# Mutating an antibody Fv against a putative bacterial endonuclease

The target was a putative bacterial endonuclease: MTEYQTYIVRCADGTLYTGIARDVTKRLAVHNAGDGAKYTRARRPVVLVWQSDVTDERTARRTEWYIKRLSRREKDALIDGDARVRAKIDAWLAARP

The starting Fv, numbered sequentially along each chain, was: VH: EVQLVQSGAEVKKPGASVKVSCKASGYTFTLANMHWVRQAPGQGLEWIGGIFTSRLKIFYRRKFQGRVTMTADTSTSTVYMELSSLRSEDTAVYYCARYRFSSEGMTVYWGQGTLVTVSS VL: DVQVTQSPSSLSASVGDRVTITCRSSQSIPGYYPYGGLSWYLHKPGKAPQLLIYEASRRASGVPDRFSGSGSGTDFTLTISSLQPEDFATYYCQQLTKKSSTFGQGTKVEIK

The predicted pose of the binder on its target:
């Protein structure tokens, strides 16, 4: 079932928030309405800065987990489309824990 | 220190093809978000096509579909645009542009431009 | 293709004037990244275009605060609060989606 995406938003204070959603556009509206996560509610407006291809929920959650542990420099590279950071994510997903 | 260096000016006859190159340097290279834009004499900016993701999905403006081909060589950090079946109205300065995205925002880097003249 | 129409096509103004340029899109433009933005550029002959505004309202690095952008959906505005001598140029809006881009026709701002 491929209905999920992992995404990154930039918050008003310049910090980044990573999540998953079935509909990223709808999820952004929820964040900006103040009905999203506690972290983003205090830091509105949020702007989408990256999203993954559509995957199943498990893949999206594993992608989210990995992205949350990237340095800020690595997240910026991912946002810019850096092939090396993308390859690290792909390798992580291919390795089963 | 991002630099985009384009190939030199070209003079072509109607019906011919032209291939313009754009070599990127000064950063960790990726082909994503490399675009081609042109400006004909006395006209505005016109988007031709671009590479939109790290998976190198390429899209063209409908007007150019069938006449334009963009390719890339990651080993040399170079993007190419080839325009075929040239007409006099294709005379323009052709620019490559790199849209760099980060959590801090968007920056656009431009090549120096390549004049393509189509004349009989 | 998304159509993007600027208004006016040209205008005459004096140093110090407030200038407003509008941009209308045939389709709603999301106000988010990486491919959902409306940008504004300044362009002078013989030079590469200069990014002024992205994401409809965010000023690019180094751009003076007299430049501001606003709008959402289909209607967008670039405002120059007090025109300076270096601001006489042609201005373009640009939409960028995940699979296309379109520039407006341009607005030439001329000295009165």
């Amino acid at each position: 079932m491929t209905e999920y995406q992992t995404y990154i938003v930039r918050c008003a204070d310049g910090t980044l928030y990573t999540g998953i959603a079935r509909d990223v556009t709808k999820r952004l509206a929820v964040h900006n309405a103040g009905d999203g996560a506690k972290y983003t509610r205090a830091r509105r407006p949020v702007v989408l800065v990256w999203q993954s291809d559509v995957t199943d929920e498990r893949t999206a959650r594993r992608t989210e987990w990995y992205i949350k542990r990237l340095s800020r420099r690595e997240k910026d590279a991912l946002i810019d489309g850096d092939a090396r950071v993308r390859a690290k994510i792909d390798a992580w997903l291919a390795a089963r824990p | 220190e991002v630099q985009l260096v384009q190939s030199g000016a070209e003079v072509k006859k109607p019906g011919a093809s032209v291939k313009v190159s754009c070599k990127a340097s000064g950063y960790t290279f990726t082909l994503a978000n490399m675009h081609w834009v042109r400006q004909a004499p006395g006209q505005g900016l016109e988007w031709i096509g671009g590479i939109f993701t790290s998976r190198l999905k390429i899209f063209y403006r409908r007007k150019f579909q069938g006449r334009v081909t963009m390719t890339a060589d990651t080993s040399t950090s170079t993007v190419y645009m080839e325009l075929s079946s040239l007409r006099s109205e294709d005379t323009a300065v052709y620019y490559c542009a790199r849209y760099r995205f980060s959590s801090e925002g968007m920056t656009v880097y431009w090549g120096q431009g390549t004049l393509v003249t189509v004349s009989s | 293709d998304v159509q993007v129409t600027q208004s006016p096509s040209s205008l005459s103004a004096s140093v110090g004037d407030r200038v407003t340029i509008t941009c209308r899109s045939s389709q709603s433009i999301p106000g988010y990244y990486p491919y959902g933005g409306l940008s504004w550029y300044l362009h002078k002959p013989g030079k590469a275009p200069q990014l002024l505004i992205y994401e409809a309202s965010r000023r690019a690095s180094g751009v003076p605060d007299r430049f501001s952008g606003s709008g959402s959906g289909t209607d967008f505005t670039l405002t120059i609060s007090s025109l300076q001598p270096e601001d006489f140029a042609t201005y373009y809006c640009q939409q960028l989606t995940k699979k296309s881009s379109t520039f407006g026709q341009g607005t030439k701002v001329e000295i009165k």

All structures and binding outcomes described here were computed rather than measured.

## Heavy-chain T30->H and G105->I

In the starting design, the first reference, heavy-chain T30 hydrogen-bonded to the target G81 backbone, and G105 grazed target R10. With histidine and isoleucine in their places, predicted binding was much weaker. No reliable pose emerged, perhaps because the larger side chains did not fit.

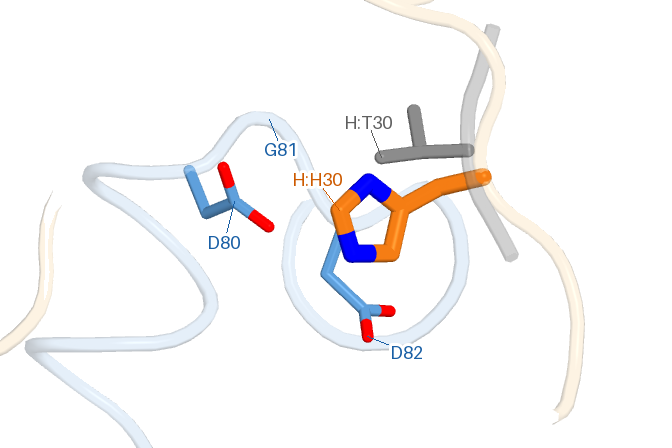
Heavy-chain T30->H near target D80, G81 and D82, with the old side chain gray, the new orange and target residues blue. Dashes in these pictures mark polar contacts in a single prediction; the text goes by what most predictions agree on, which may be fewer bonds.

## Light-chain G31->Q, Y32->N and P34->I

Light-chain G31 brushed target V47, Y32 lay against target L28 and L48, and P34 against target V49. Mutating all three was predicted to destabilize the complex greatly, leaving no dependable structure to explain why.

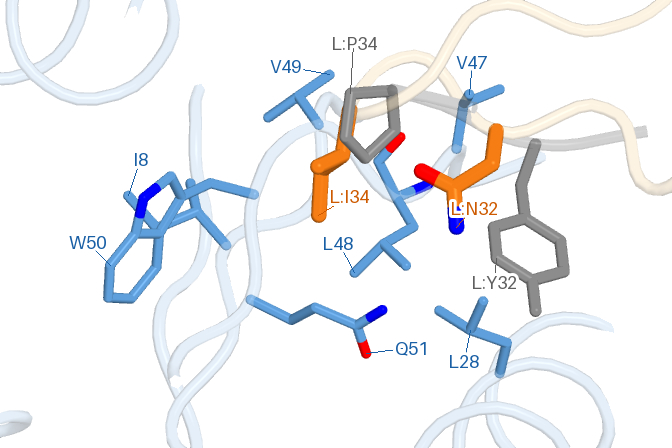
Light-chain Y32->N and P34->I beside target L28, L48 and V49.

## Heavy-chain F101->M and E104->P

Heavy-chain F101 rested on target I79 and hydrogen-bonded through its backbone to target D80, while E104 skimmed target R10 and R72. The predicted effect of replacing both was strongly negative. The pose became uncertain, possibly because proline distorted CDR-H3.

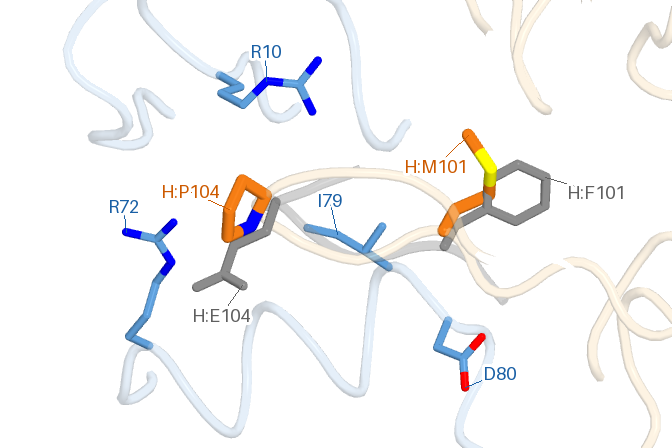
Heavy-chain F101->M and E104->P with target R10, R72, I79 and D80.

## Heavy-chain T30->D, R55->H and G105->V

Besides heavy-chain T30 and G105, this variant changed R55, which formed a salt bridge with target D53 near target R86. Predicted binding was far weaker, with no clear pose. Losing the bridge may have contributed.

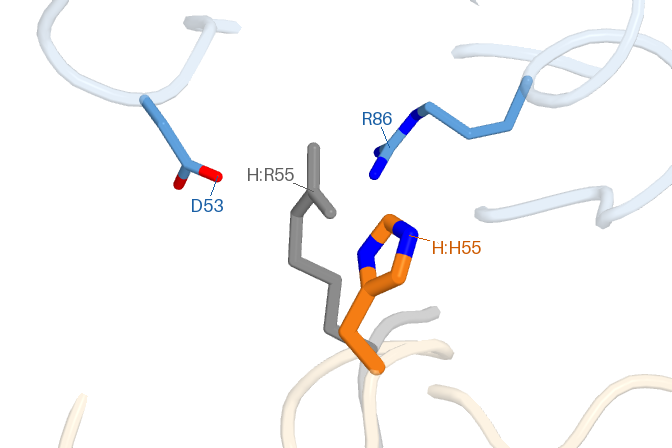
Heavy-chain R55->H near target D53 and R86.

## Heavy-chain T107->R, light-chain Y32->N and P34->I

Heavy-chain T107 had no lasting target contact, whereas light-chain Y32 and P34 covered target L28, L48 and V49. The three mutations were predicted to stabilize the complex greatly, and this variant became the reference.

Light-chain N32 and I34 both made backbone-to-backbone hydrogen bonds with target L48, replacing one from light-chain Y33. Light-chain I34 and Y35 packed against target V49, and Y35 bonded to the target V49 and I79 backbones. CDR-L1 apparently paired better with the target strand. Yet the same light-chain mutations had fared badly alongside G31->Q, so keeping that flexible glycine, adding heavy-chain R107, or both probably mattered.

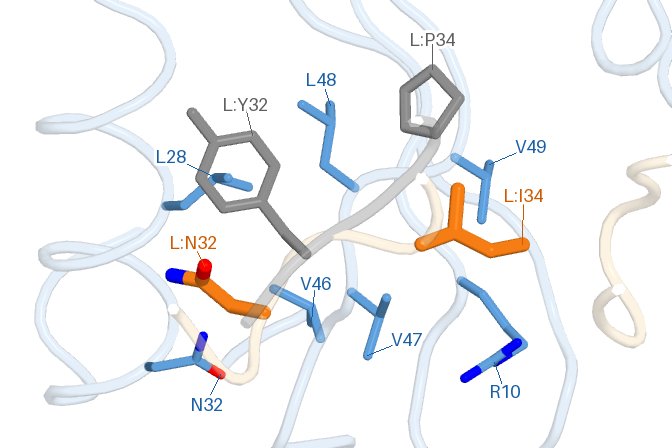
Light-chain Y32->N and P34->I along target V47, L48 and V49.

## Heavy-chain S103->T, light-chain E55->D

Heavy-chain S103 touched target L16 and hydrogen-bonded to target R10, R72 and D76; light-chain E55 formed a salt bridge with target R10. Although both mutations were conservative, predicted binding was much weaker and the pose unresolved. An extra methyl group or a shorter acid may have upset closely fitted polar contacts.

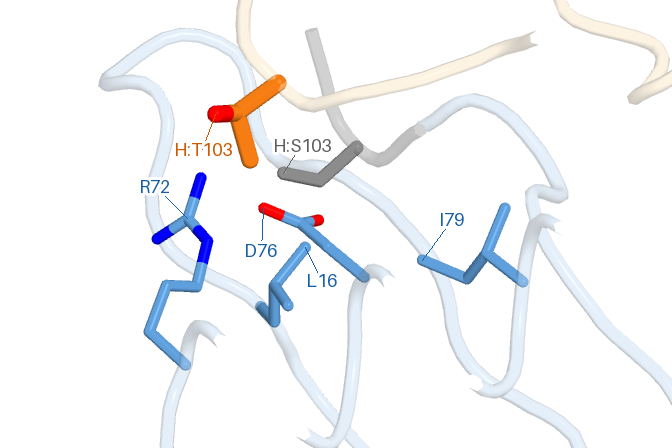
Heavy-chain S103->T among target L16, R72 and D76.

## Heavy-chain F29->S, light-chain N32->F

Heavy-chain F29 lacked a steady target contact, and light-chain N32 paired with the target L48 backbone. The predicted effect of mutating them was negative. Heavy-chain S29 hydrogen-bonded to target D82 and R84, and light-chain F32 kept the backbone bond while packing against target L28 and L48. However, light-chain Y35 lost its packing against target V49, which may have outweighed those gains.

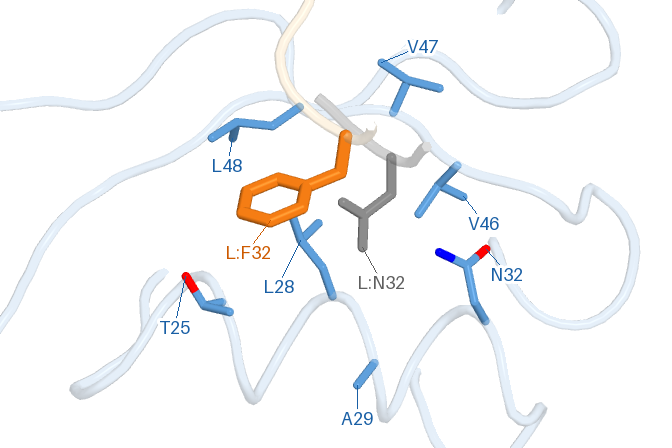
Light-chain N32->F near target L28 and L48.

## Heavy-chain T30->V and N33->F, light-chain G31->A

Heavy-chain T30 bonded to target G81, heavy-chain N33 grazed target D80, and light-chain G31 had no regular partner. Their replacement was predicted to destabilize the complex severely, and no trustworthy pose remained. One possible cause was that valine lacked threonine's hydrogen-bonding hydroxyl.

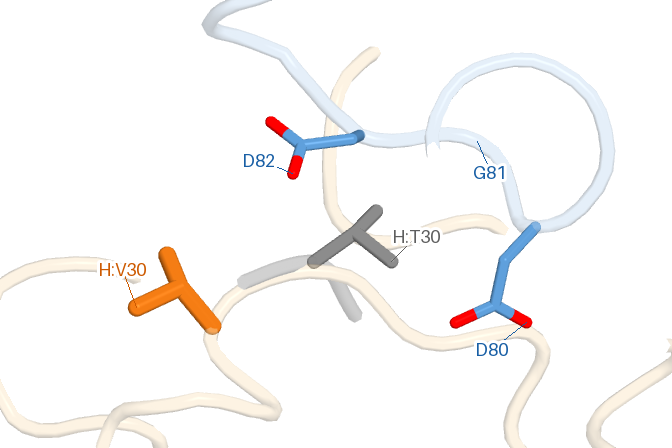
Heavy-chain T30->V beside target D80, G81 and D82.

## Heavy-chain F29->S and T53->D

Neither heavy-chain F29 nor T53 touched the target consistently. With serine and aspartate there, predicted binding was stronger, and both mutations entered the reference. The new residues made no steady contact either, and light-chain Y35 lost its bond to target V49, so the contacts did not explain the gain.

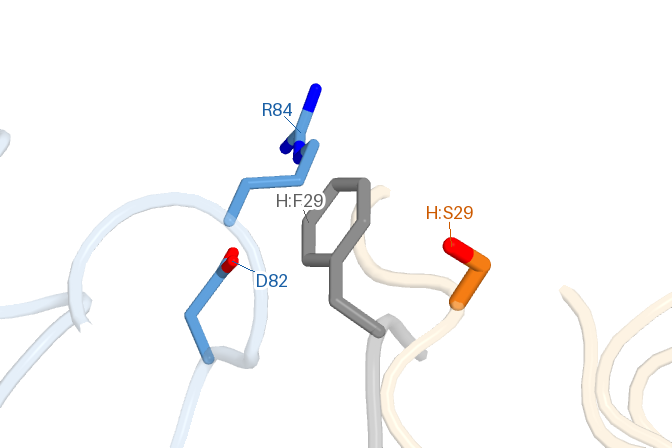
Heavy-chain F29->S near target D82 and R84.

## Light-chain I34->P and K98->Q

Light-chain I34 bonded to the target L48 backbone and lay against target V49, while light-chain K98 had no stable contact. The predicted effect of this pair was strongly negative. Light-chain P34 packed against target L48, V49 and W50, and Q98 brushed target Q51, but position 34 lost its backbone bond, plausibly because proline has no amide hydrogen to donate.

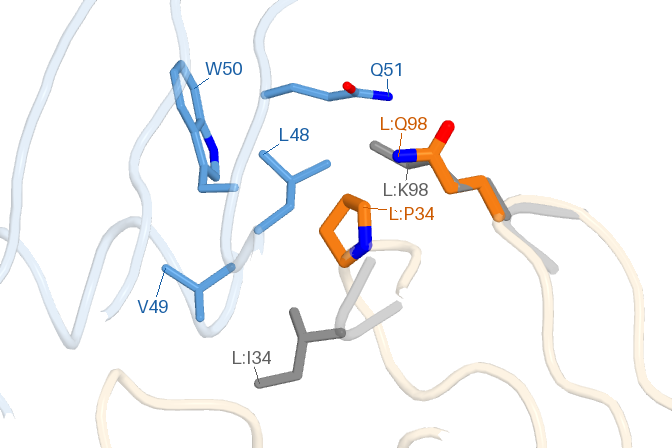
Light-chain I34->P and K98->Q with target L48, V49, W50 and Q51.

## Heavy-chain S102->A and S103->R, light-chain Y33->F

Heavy-chain S102 rested against target D76, S103 bonded to target R72 and D76, and light-chain Y33 leaned on target L48. Predicted binding of the variant was far weaker, without a credible pose. Arginine may have crowded the serine's site and repelled target R72.

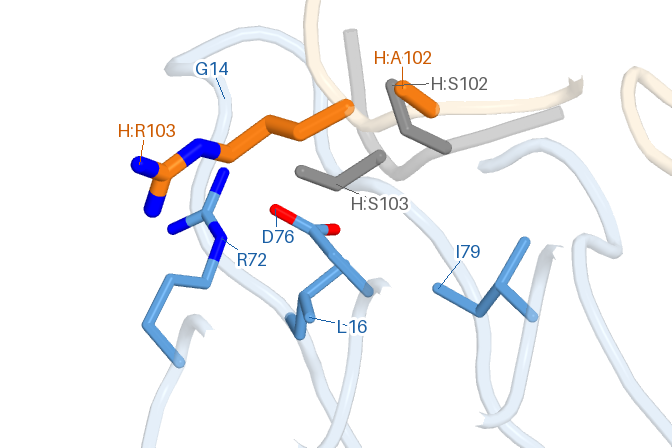
Heavy-chain S102->A and S103->R near target L16, R72 and D76.

## Heavy-chain R98->Y and F101->H, light-chain Y33->M

Heavy-chain R98 and F101 held target D80 by a salt bridge and backbone hydrogen bonds, respectively; light-chain Y33 contacted target L48. These mutations were predicted to destabilize the complex greatly. New contacts could not be assigned reliably, but removing the charge opposite target D80 was a plausible cause.

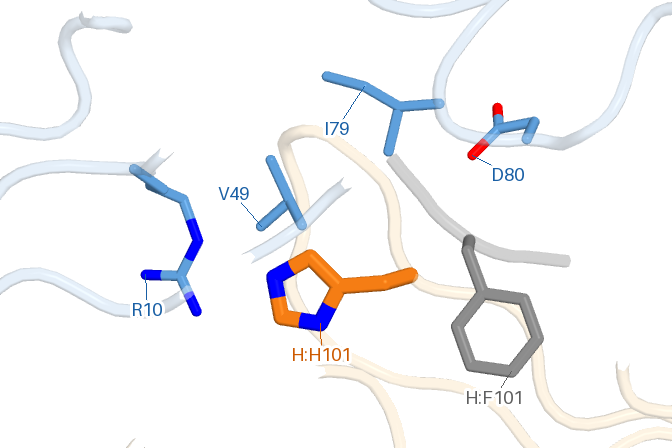
Heavy-chain F101->H beside target I79 and D80.

## Heavy-chain R107->L, light-chain P30->L and I34->P

Of the residues replaced, only light-chain I34 steadily engaged the target, at L48 and V49. Predicted binding was weaker. Light-chain P34 merely skimmed those residues, and light-chain N32 also lost its bond to target L48, again suggesting that proline disrupted the backbone pairing.

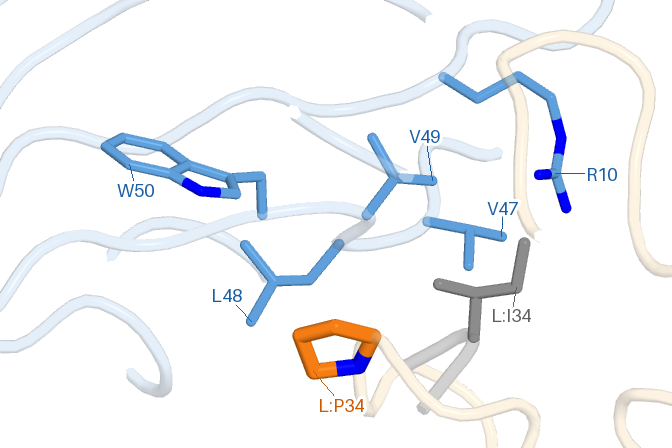
Light-chain I34->P beside target L48 and V49.

## Heavy-chain S103->D, light-chain E55->I

Heavy-chain S103 bonded to target R72 and D76, and light-chain E55 paired with target R10. The predicted effect of changing both was strongly negative, and the pose was indeterminate. Aspartate may have repelled target D76, while isoleucine could not form a salt bridge.

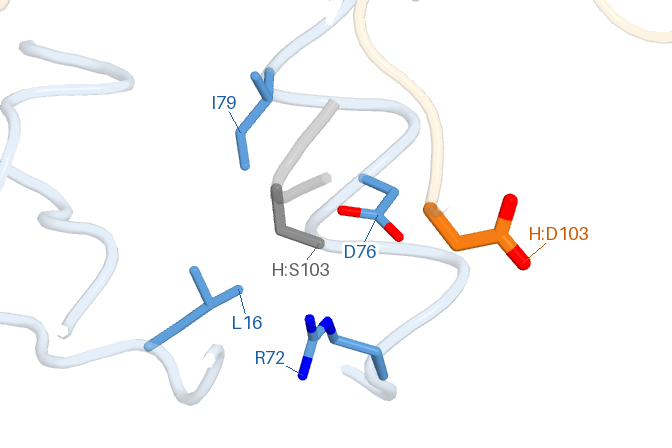
Heavy-chain S103->D among target L16, R72 and D76.

## Heavy-chain R55->K and F101->I

Heavy-chain R55 bridged to target D53, and the F101 backbone bonded to target D80. Lysine and isoleucine together were predicted to destabilize the complex. Heavy-chain K55 kept the salt bridge, while I101 packed against target I79 and still bonded to target D80, though no longer backbone to backbone. That loss may have been responsible.

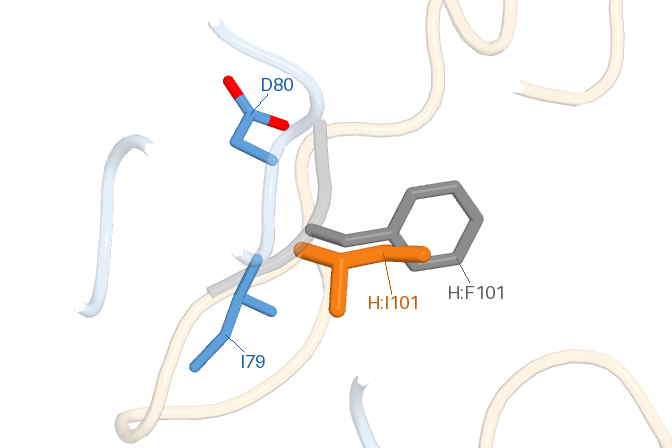
Heavy-chain F101->I with target I79 and D80.

## Heavy-chain S103->L, light-chain Y33->A and I34->V

Heavy-chain S103 bonded to target R72 and D76, while light-chain Y33 and I34 covered target L48 and V49. After mutation, predicted binding was much weaker, with no settled pose. Leucine offered no hydroxyl, and the smaller light-chain residues probably buried less hydrophobic surface.

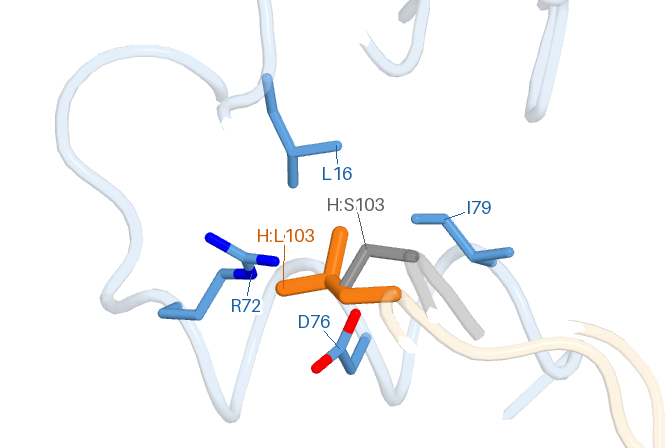
Heavy-chain S103->L near target L16, R72 and D76.

## Light-chain Y33->I and E55->Y

Light-chain Y33 lay against target L48, and E55 balanced the charge of target R10. Replacing them had a strongly negative predicted effect. Light-chain I33 preserved the packing, but Y55 made no steady contact and R58 stopped packing against target R10. Releasing that target arginine likely cost more than a new salt bridge between heavy-chain E104 and target R72 returned.

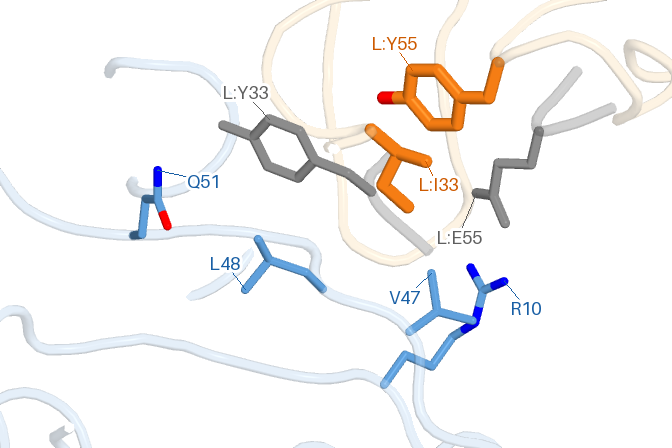
Light-chain Y33->I and E55->Y with target R10 and L48.

## Heavy-chain Y99->G and S103->W, light-chain Y33->M

Heavy-chain Y99 grazed target D80, S103 sat among target L16, R72 and D76, and light-chain Y33 touched target L48. The mutations were predicted to destabilize the complex severely, and no convincing pose was found. Tryptophan was probably too bulky, and glycine may have loosened CDR-H3.

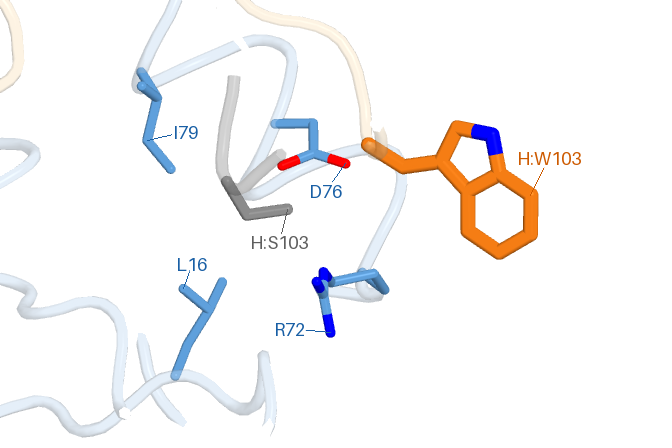
Heavy-chain S103->W among target L16, R72 and D76.

## Heavy-chain F29->S, T53->D and T107->R, light-chain Y32->N and P34->I

The best design carried these five mutations: VH: EVQLVQSGAEVKKPGASVKVSCKASGYTSTLANMHWVRQAPGQGLEWIGGIFDSRLKIFYRRKFQGRVTMTADTSTSTVYMELSSLRSEDTAVYYCARYRFSSEGMRVYWGQGTLVTVSS VL: DVQVTQSPSSLSASVGDRVTITCRSSQSIPGNYIYGGLSWYLHKPGKAPQLLIYEASRRASGVPDRFSGSGSGTDFTLTISSLQPEDFATYYCQQLTKKSSTFGQGTKVEIK

Its predicted binding was much stronger than that of the starting Fv, although confidence in the modelled interface was moderate.

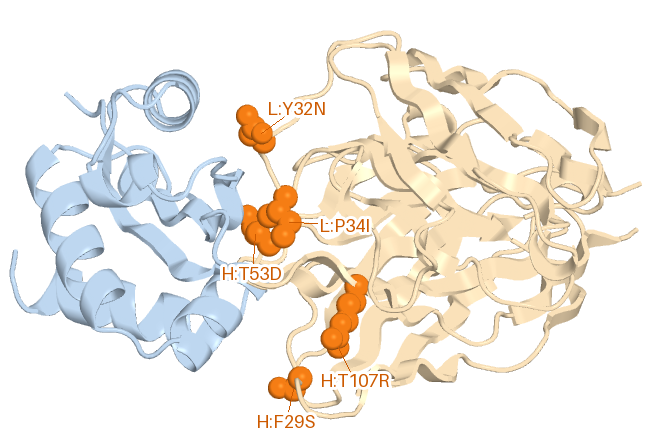
The final complex, with the target pale blue, the binder pale orange and the mutated side chains as orange spheres.

The predictions favored a CDR-L1 that paired with the target strand at L48, using the backbones of light-chain N32 and I34, with hydrophobic packing from Y33 and I34. They also favored complementary charges: light-chain E55 opposite target R10, heavy-chain R98 opposite target D80, and heavy-chain R55 opposite target D53. Small hydroxyl-bearing residues suited heavy-chain position 103, beside target R72 and D76, and position 30, beside target G81. Heavy-chain F101 held target D80 through its backbone.

The predictions disfavored proline at light-chain position 34, larger residues at heavy-chain positions 103 and 105, and removal of those salt bridges. Because every variant combined mutations, each single-position preference remained an inference.